Designing a nanobody against a staphylococcal DUF771 protein

How does a binder grip a surface that is charged and greasy at once? Our site, on a DUF771 domain-containing protein from Staphylococcus, is mostly helical and sets acidic and amide side chains among prolines and aromatic rings. A partner has to cover the nonpolar patches while repaying the polar groups for the water it displaces.

Here is the target: MTTETWWDMETLKQETKESRPWIMANMIKNEKVWKEIEPFSHKPKHNNDEYRFVGPHMQQYLIDNFKFLKEG

And here is the starting nanobody, a VHH of 122 residues: QVQLQESGGGSVQAGGSLTLSCAASGYTYPPLFMGWFRQAPGKENEGVAAIITLNGRATYADSVKGRFTISRDNAKDTVYLRMNSLKPEDTAIYYCASLSSTELSPDRVRYWGQGTQVTVSS

Every structure and binding outcome here comes from computer prediction, and none from a laboratory measurement. Numbering runs sequentially along each chain, with no antibody scheme. Each step makes a change in the nanobody and compares the result with the reference, the best design up to that point.

Step 1. We begin in CDR2 with L54R, where the leucine rests against the target's P39 and F40. The variant scores below the reference. The arginine keeps that packing, forms a salt bridge with target E4, and hydrogen-bonds to H57 and the backbone of P39. The nanobody's R57 also pairs with target E38. Perhaps these polar contacts fail to repay the cost of bringing a charge onto a nonpolar patch.

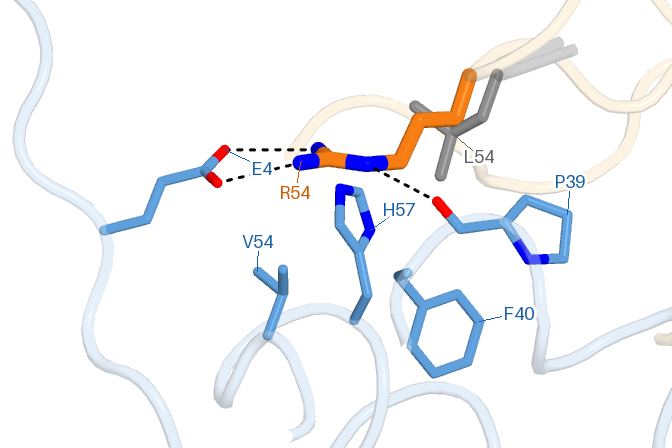
L54R near target E4, P39, F40 and H57, with the old side chain in gray, the new one in orange and target residues in blue. Throughout, dashed lines are the polar contacts of just the one model drawn; the text goes by what most predictions agree on, which may be fewer bonds.

Step 2. R110K alters a CDR3 arginine that lies against target Q60 and makes a salt bridge with D64. Predicted binding is stronger, and this design becomes the reference. The lysine gives up Q60 and packs against D64, with the salt bridge intact. Its more compact charged group may simply fit this aspartate better.

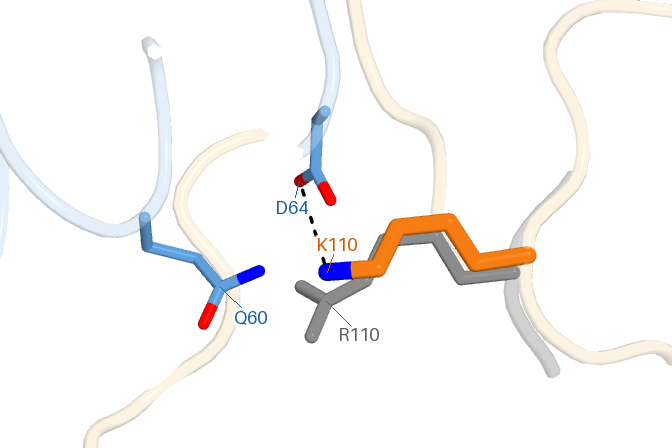
R110K with target Q60 and D64.

Step 3. In CDR1, L32F replaces a leucine that touches the target's F40 and H57. Computed binding goes down sharply. The phenylalanine still meets H57, but now reaches Q60 and no longer F40. The rigid ring probably cannot settle where the leucine does, so a nonpolar partner is traded for a polar one.

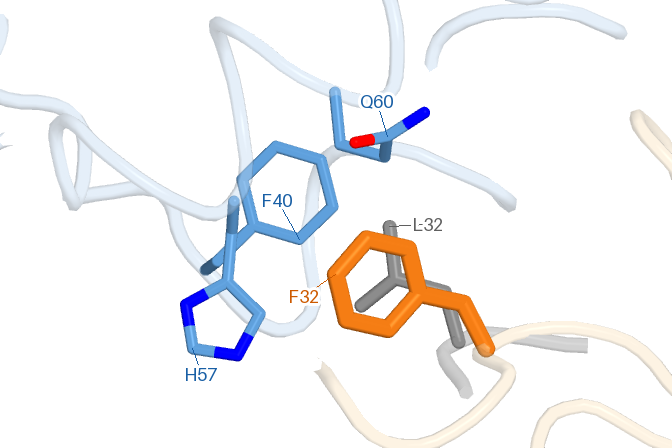
L32F with target F40, H57 and Q60.

Step 4. Now consider T102H in CDR3, where the threonine hydrogen-bonds to target E36 through both backbone and side chain. The change is predicted to weaken binding. Yet histidine keeps both kinds of bond and adds packing against E36. The contacts alone do not explain the loss.

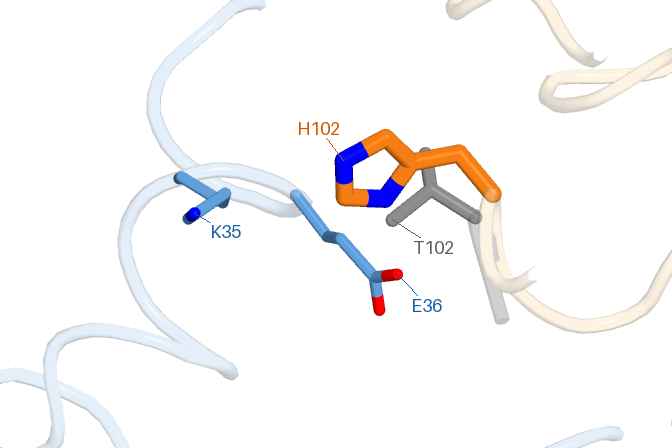
T102H with target K35 and E36.

Step 5. F33S concerns the CDR1 phenylalanine that sits against the target's E36 and Y61. This variant scores far below the reference. The prediction cannot place it reliably, so we have no new contacts to interpret. Serine is much smaller, and the likely cost is the broad nonpolar surface that the ring presents to Y61.

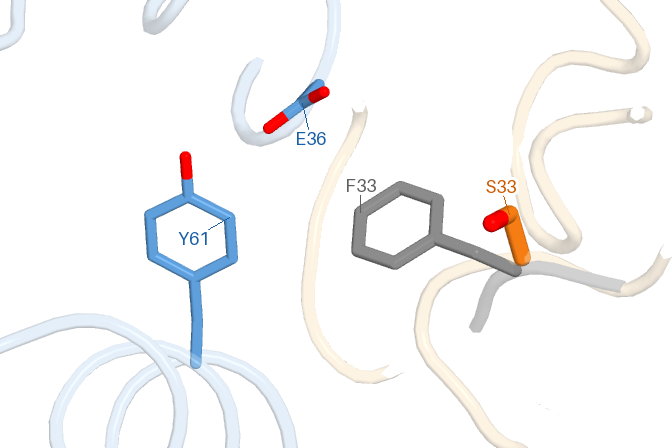
F33S laid onto the reference pose, with target E36 and Y61.

Step 6. T102A takes us back to the threonine whose backbone and hydroxyl bond to target E36. Predicted binding is weaker. Alanine retains the backbone bond and packs on the glutamate, but has no side-chain donor. Since histidine has a donor and also falls short, I infer that this position favors a hydrogen bond delivered by a small side chain.

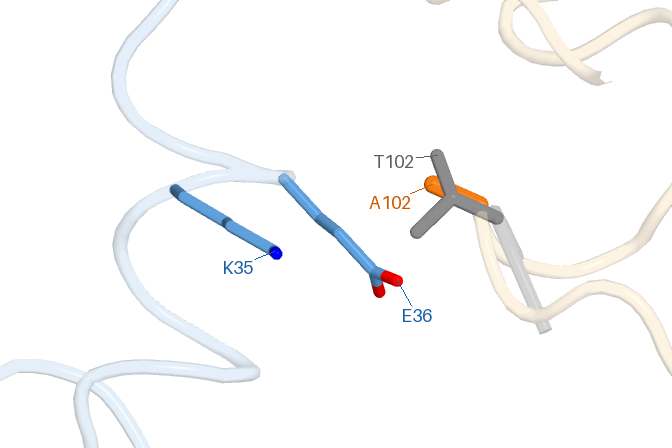
T102A with target K35 and E36.

Step 7. With L54H, we revisit the leucine covering target P39 and F40. The change is predicted to destabilize the complex considerably. Histidine hydrogen-bonds to the backbone of P39 and packs on P39 and H57, but loses F40. Arginine, which keeps F40, suffers less, so nonpolar coverage of this loop seems worth more than an added hydrogen bond.

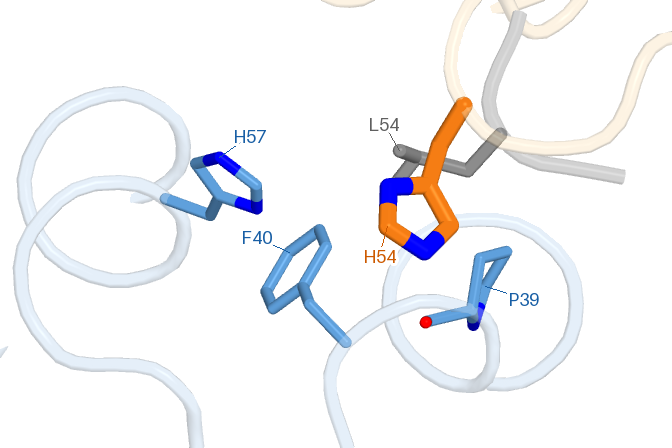
L54H with target P39, F40 and H57.

Step 8. R108Y changes the CDR3 arginine that hydrogen-bonds to target N65 and leans on F68. Computed binding goes down by a wide margin. Tyrosine keeps the F68 contact but drops the bond to N65. Elsewhere, the nanobody's S101 gains a hydrogen bond to target E36, and its E103 meets target K32, without making up the deficit. Arginine probably suits this spot because its long, flexible chain can serve a ring and an amide together.

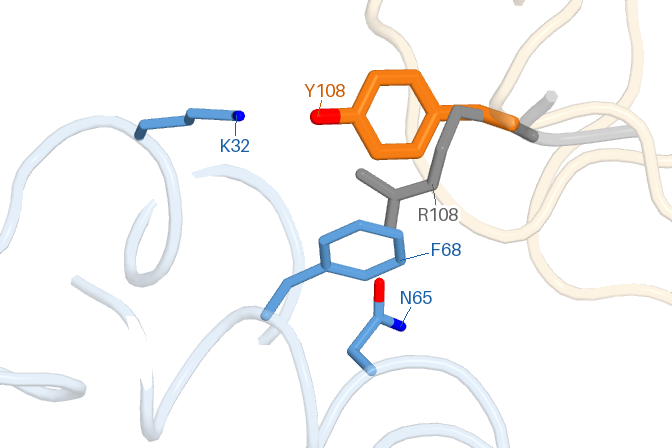
R108Y with target K32, N65 and F68.

Step 9. I52L swaps one isomer for another in CDR2, where the isoleucine in the reference contacts target K35 and P39. Predicted binding is much weaker. Leucine keeps P39 but shifts from K35 to E36, while the nanobody's L54 picks up target H57. Because the two side chains differ mainly in where they branch, shape is the likely issue.

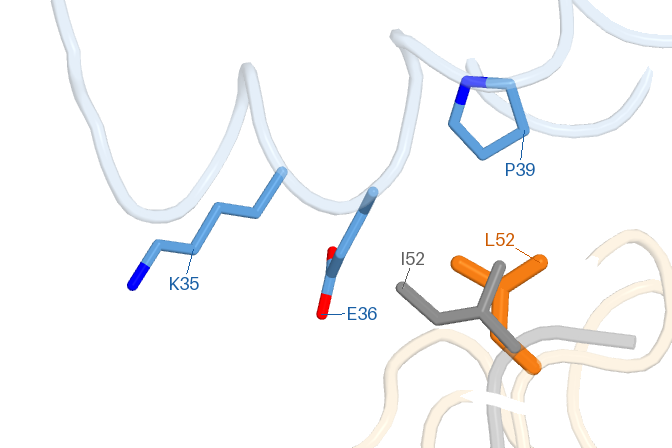
I52L with target K35, E36 and P39.

Step 10. Next is S101N, at a CDR3 serine that only grazes target E36 and N65. The result scores below the reference. Asparagine forms a hydrogen bond to N65, and the nanobody's T102 packs on E36, but its R108 loses its own bond to N65. The new amide may be competing with the arginine for the same partner.

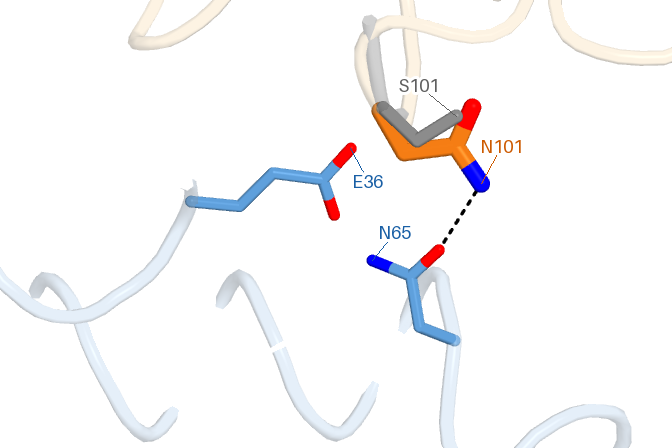
S101N with target E36 and N65.

Step 11. Its neighbor is the subject of S100H. This serine lies against target D64, and its backbone hydrogen-bonds to N65. The change is predicted to weaken binding greatly. Histidine preserves both interactions, and the nanobody's T102 gains packing on target E36, but K110 no longer packs on D64. The ring may disturb the lysine's fit, though that is a modest difference for so large a loss.

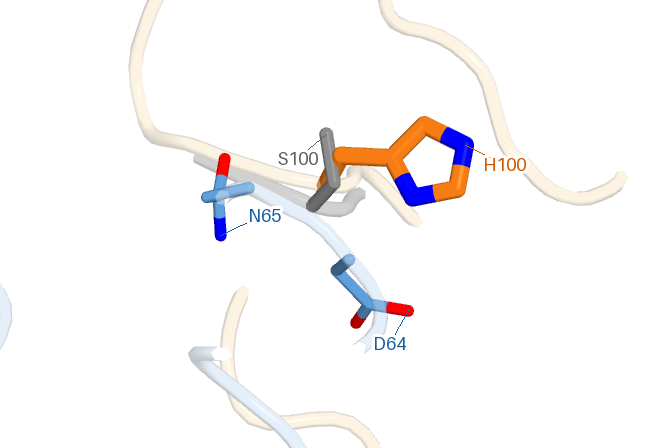
S100H with target D64 and N65.

Step 12. S100R tests the same serine, with its contacts to target D64 and N65. Computed binding is essentially unchanged, and we keep the serine. Arginine maintains those contacts, while the nanobody's R108 gains a hydrogen bond to the backbone of D64 and T102 packs on target E36. Size alone therefore cannot explain the histidine result. A flexible chain may find room here that a ring cannot.

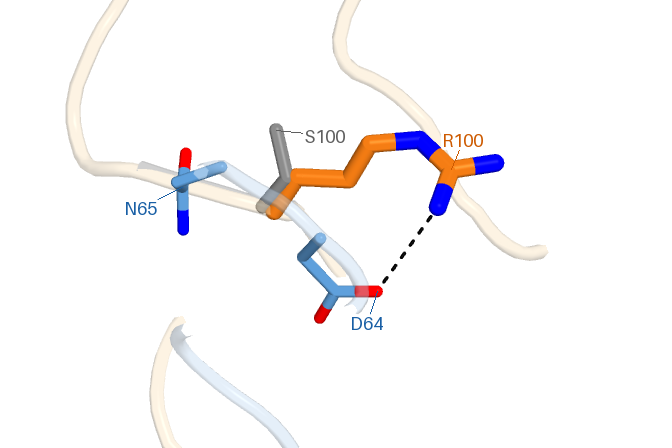
S100R with target D64 and N65.

Step 13. K110T replaces the lysine that packs against target D64 and pairs with its charge. Computed binding goes down. Threonine scarcely reaches D64 and the salt bridge is gone, although the nanobody's L32 gains contact with target Y61. Both lysine and arginine make that bridge, which suggests that the position needs positive charge on a chain long enough to deliver it.

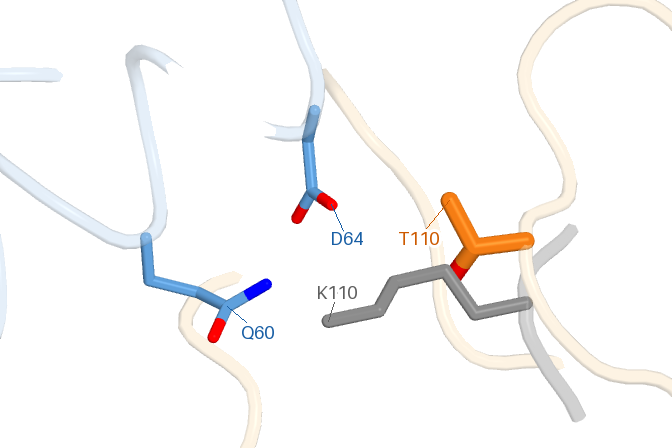
K110T with target Q60 and D64.

Step 14. F33E returns to the phenylalanine against target E36 and Y61. The variant scores well below the reference, by a large margin. As with serine, no dependable pose emerges. Glutamate could be repelled by E36, but the simpler inference, covering both replacements, is that the interface depends on the ring's nonpolar bulk.

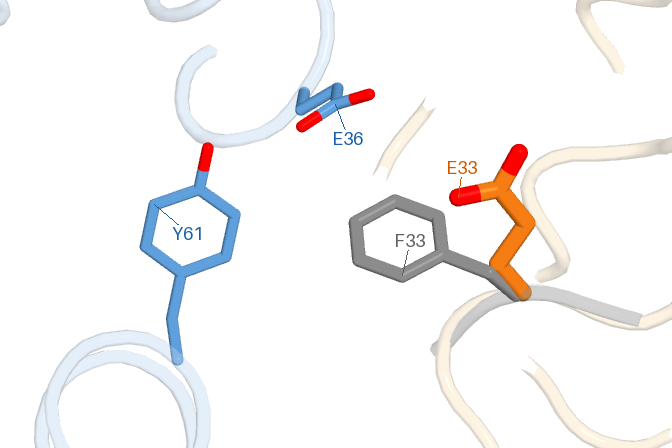
F33E laid onto the reference pose, with target E36 and Y61.

Step 15. Y29H is in CDR1, where the tyrosine rests on target P56. The change is predicted to stabilize the complex, and we carry it forward as the reference. Histidine keeps P56, adds packing on H57 and Q60, and hydrogen-bonds to H57 and the backbone of P56. The nanobody's L32 and L54 also gain contact with target Y61 and H57, respectively. The smaller ring probably sits closer, bringing its nitrogens within bonding range.

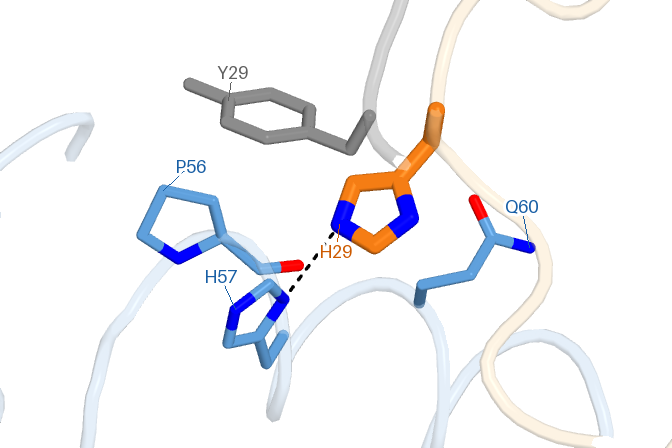
Y29H with target P56, H57 and Q60.

Step 16. N55S shortens the CDR2 asparagine that touches target P39. Predicted binding is weaker. Serine still touches the proline, but over in CDR1 the nanobody's H29 loses its bond to the backbone of target P56. The local contacts offer no explanation, though a small shift of the whole nanobody might.

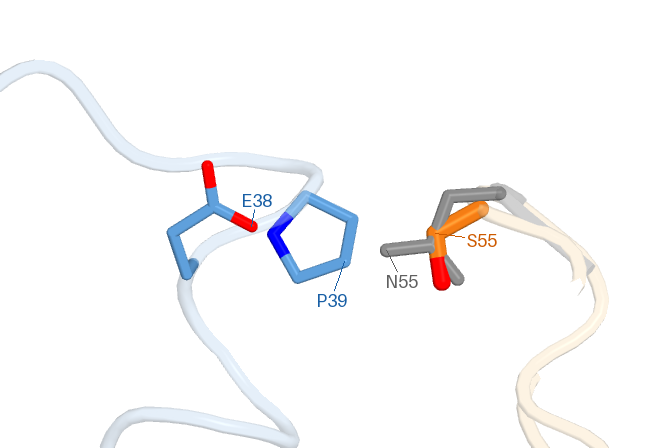
N55S with target E38 and P39.

Step 17. We try I52L in the reference that now carries H29, where the isoleucine only brushes target K35, E36 and P39. Computed binding goes down steeply. Leucine packs on E36 and P39, while the nanobody's H29 loses its bond to the P56 backbone and both its bond and its packing with target H57. With similar results in both backgrounds, isoleucine's shape seems to help seat the nanobody, even when its own contacts are light.

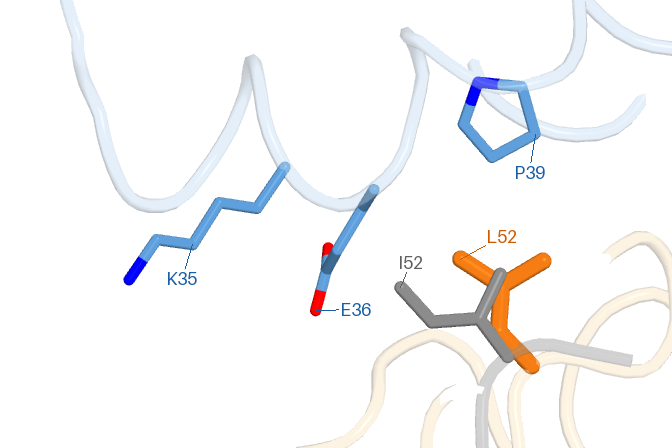
I52L in the H29 background, with target K35, E36 and P39.

Step 18. R108W replaces the arginine that bonds to target N65 and lies against F68. The change is predicted to destabilize the complex severely. The model finds no convincing placement for this variant. Taken with tyrosine, it suggests that a bulky ring cannot stand in for arginine's reach and hydrogen bonding, even beside an aromatic partner.

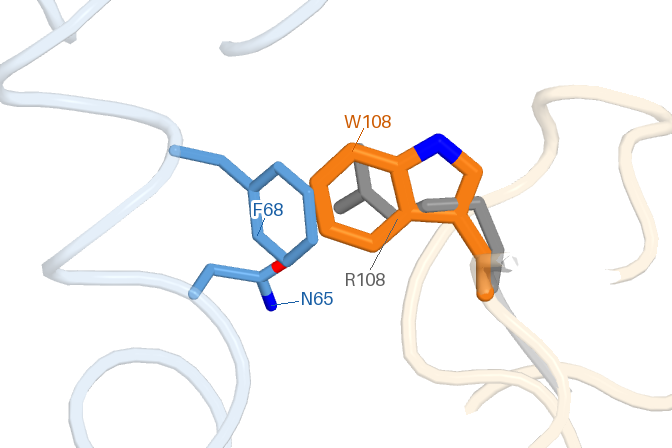
R108W laid onto the reference pose, with target N65 and F68.

The best design overall carries Y29H+R110K. It scores far above the starting nanobody, and its interface is predicted with confidence.

Its sequence is: QVQLQESGGGSVQAGGSLTLSCAASGYTHPPLFMGWFRQAPGKENEGVAAIITLNGRATYADSVKGRFTISRDNAKDTVYLRMNSLKPEDTAIYYCASLSSTELSPDRVKYWGQGTQVTVSS

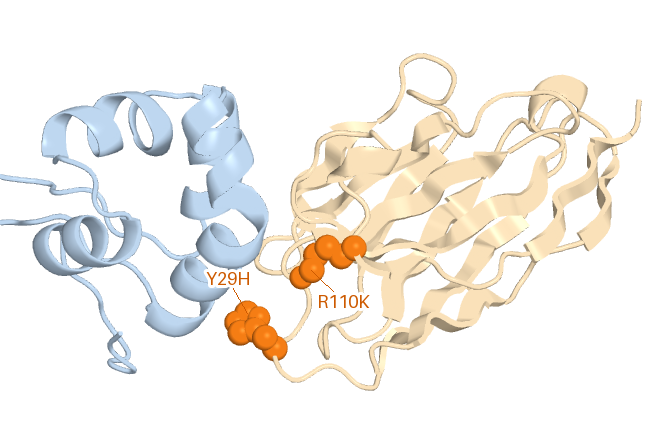
The final complex, with the target in pale blue, the nanobody in pale orange and the side chains that differ from the start as orange spheres.

So what does this target want? On its nonpolar patches, the predictions favor well-fitted hydrophobic side chains: the nanobody's F33 against target Y61 and E36, L32 against F40, H57 and Y61, and L54 over P39, F40 and H57. Near target P39, they prefer isoleucine at nanobody position 52 and asparagine at 55.

For the polar groups, they favor the nanobody's H29 bonding to target P56 and H57, K110 pairing with D64, R108 spanning N65 and F68, and the small hydroxyl of T102 bonding to E36. Nanobody position 100 bonds to target N65 through its backbone and accepts serine or arginine. The nanobody's T59 also hydrogen-bonds to target K35 in the final model, but is untested.

On the nanobody, the predictions argue against polar replacements at 33 and 54, leucine at 52, and the rings tried at 32, 100, 102 and 108. They also disfavor losing the charge at 110 or adding an amide at 101. Above all, they favor new contacts that leave the existing fit intact, since several variants gain hydrogen bonds and still score below the reference.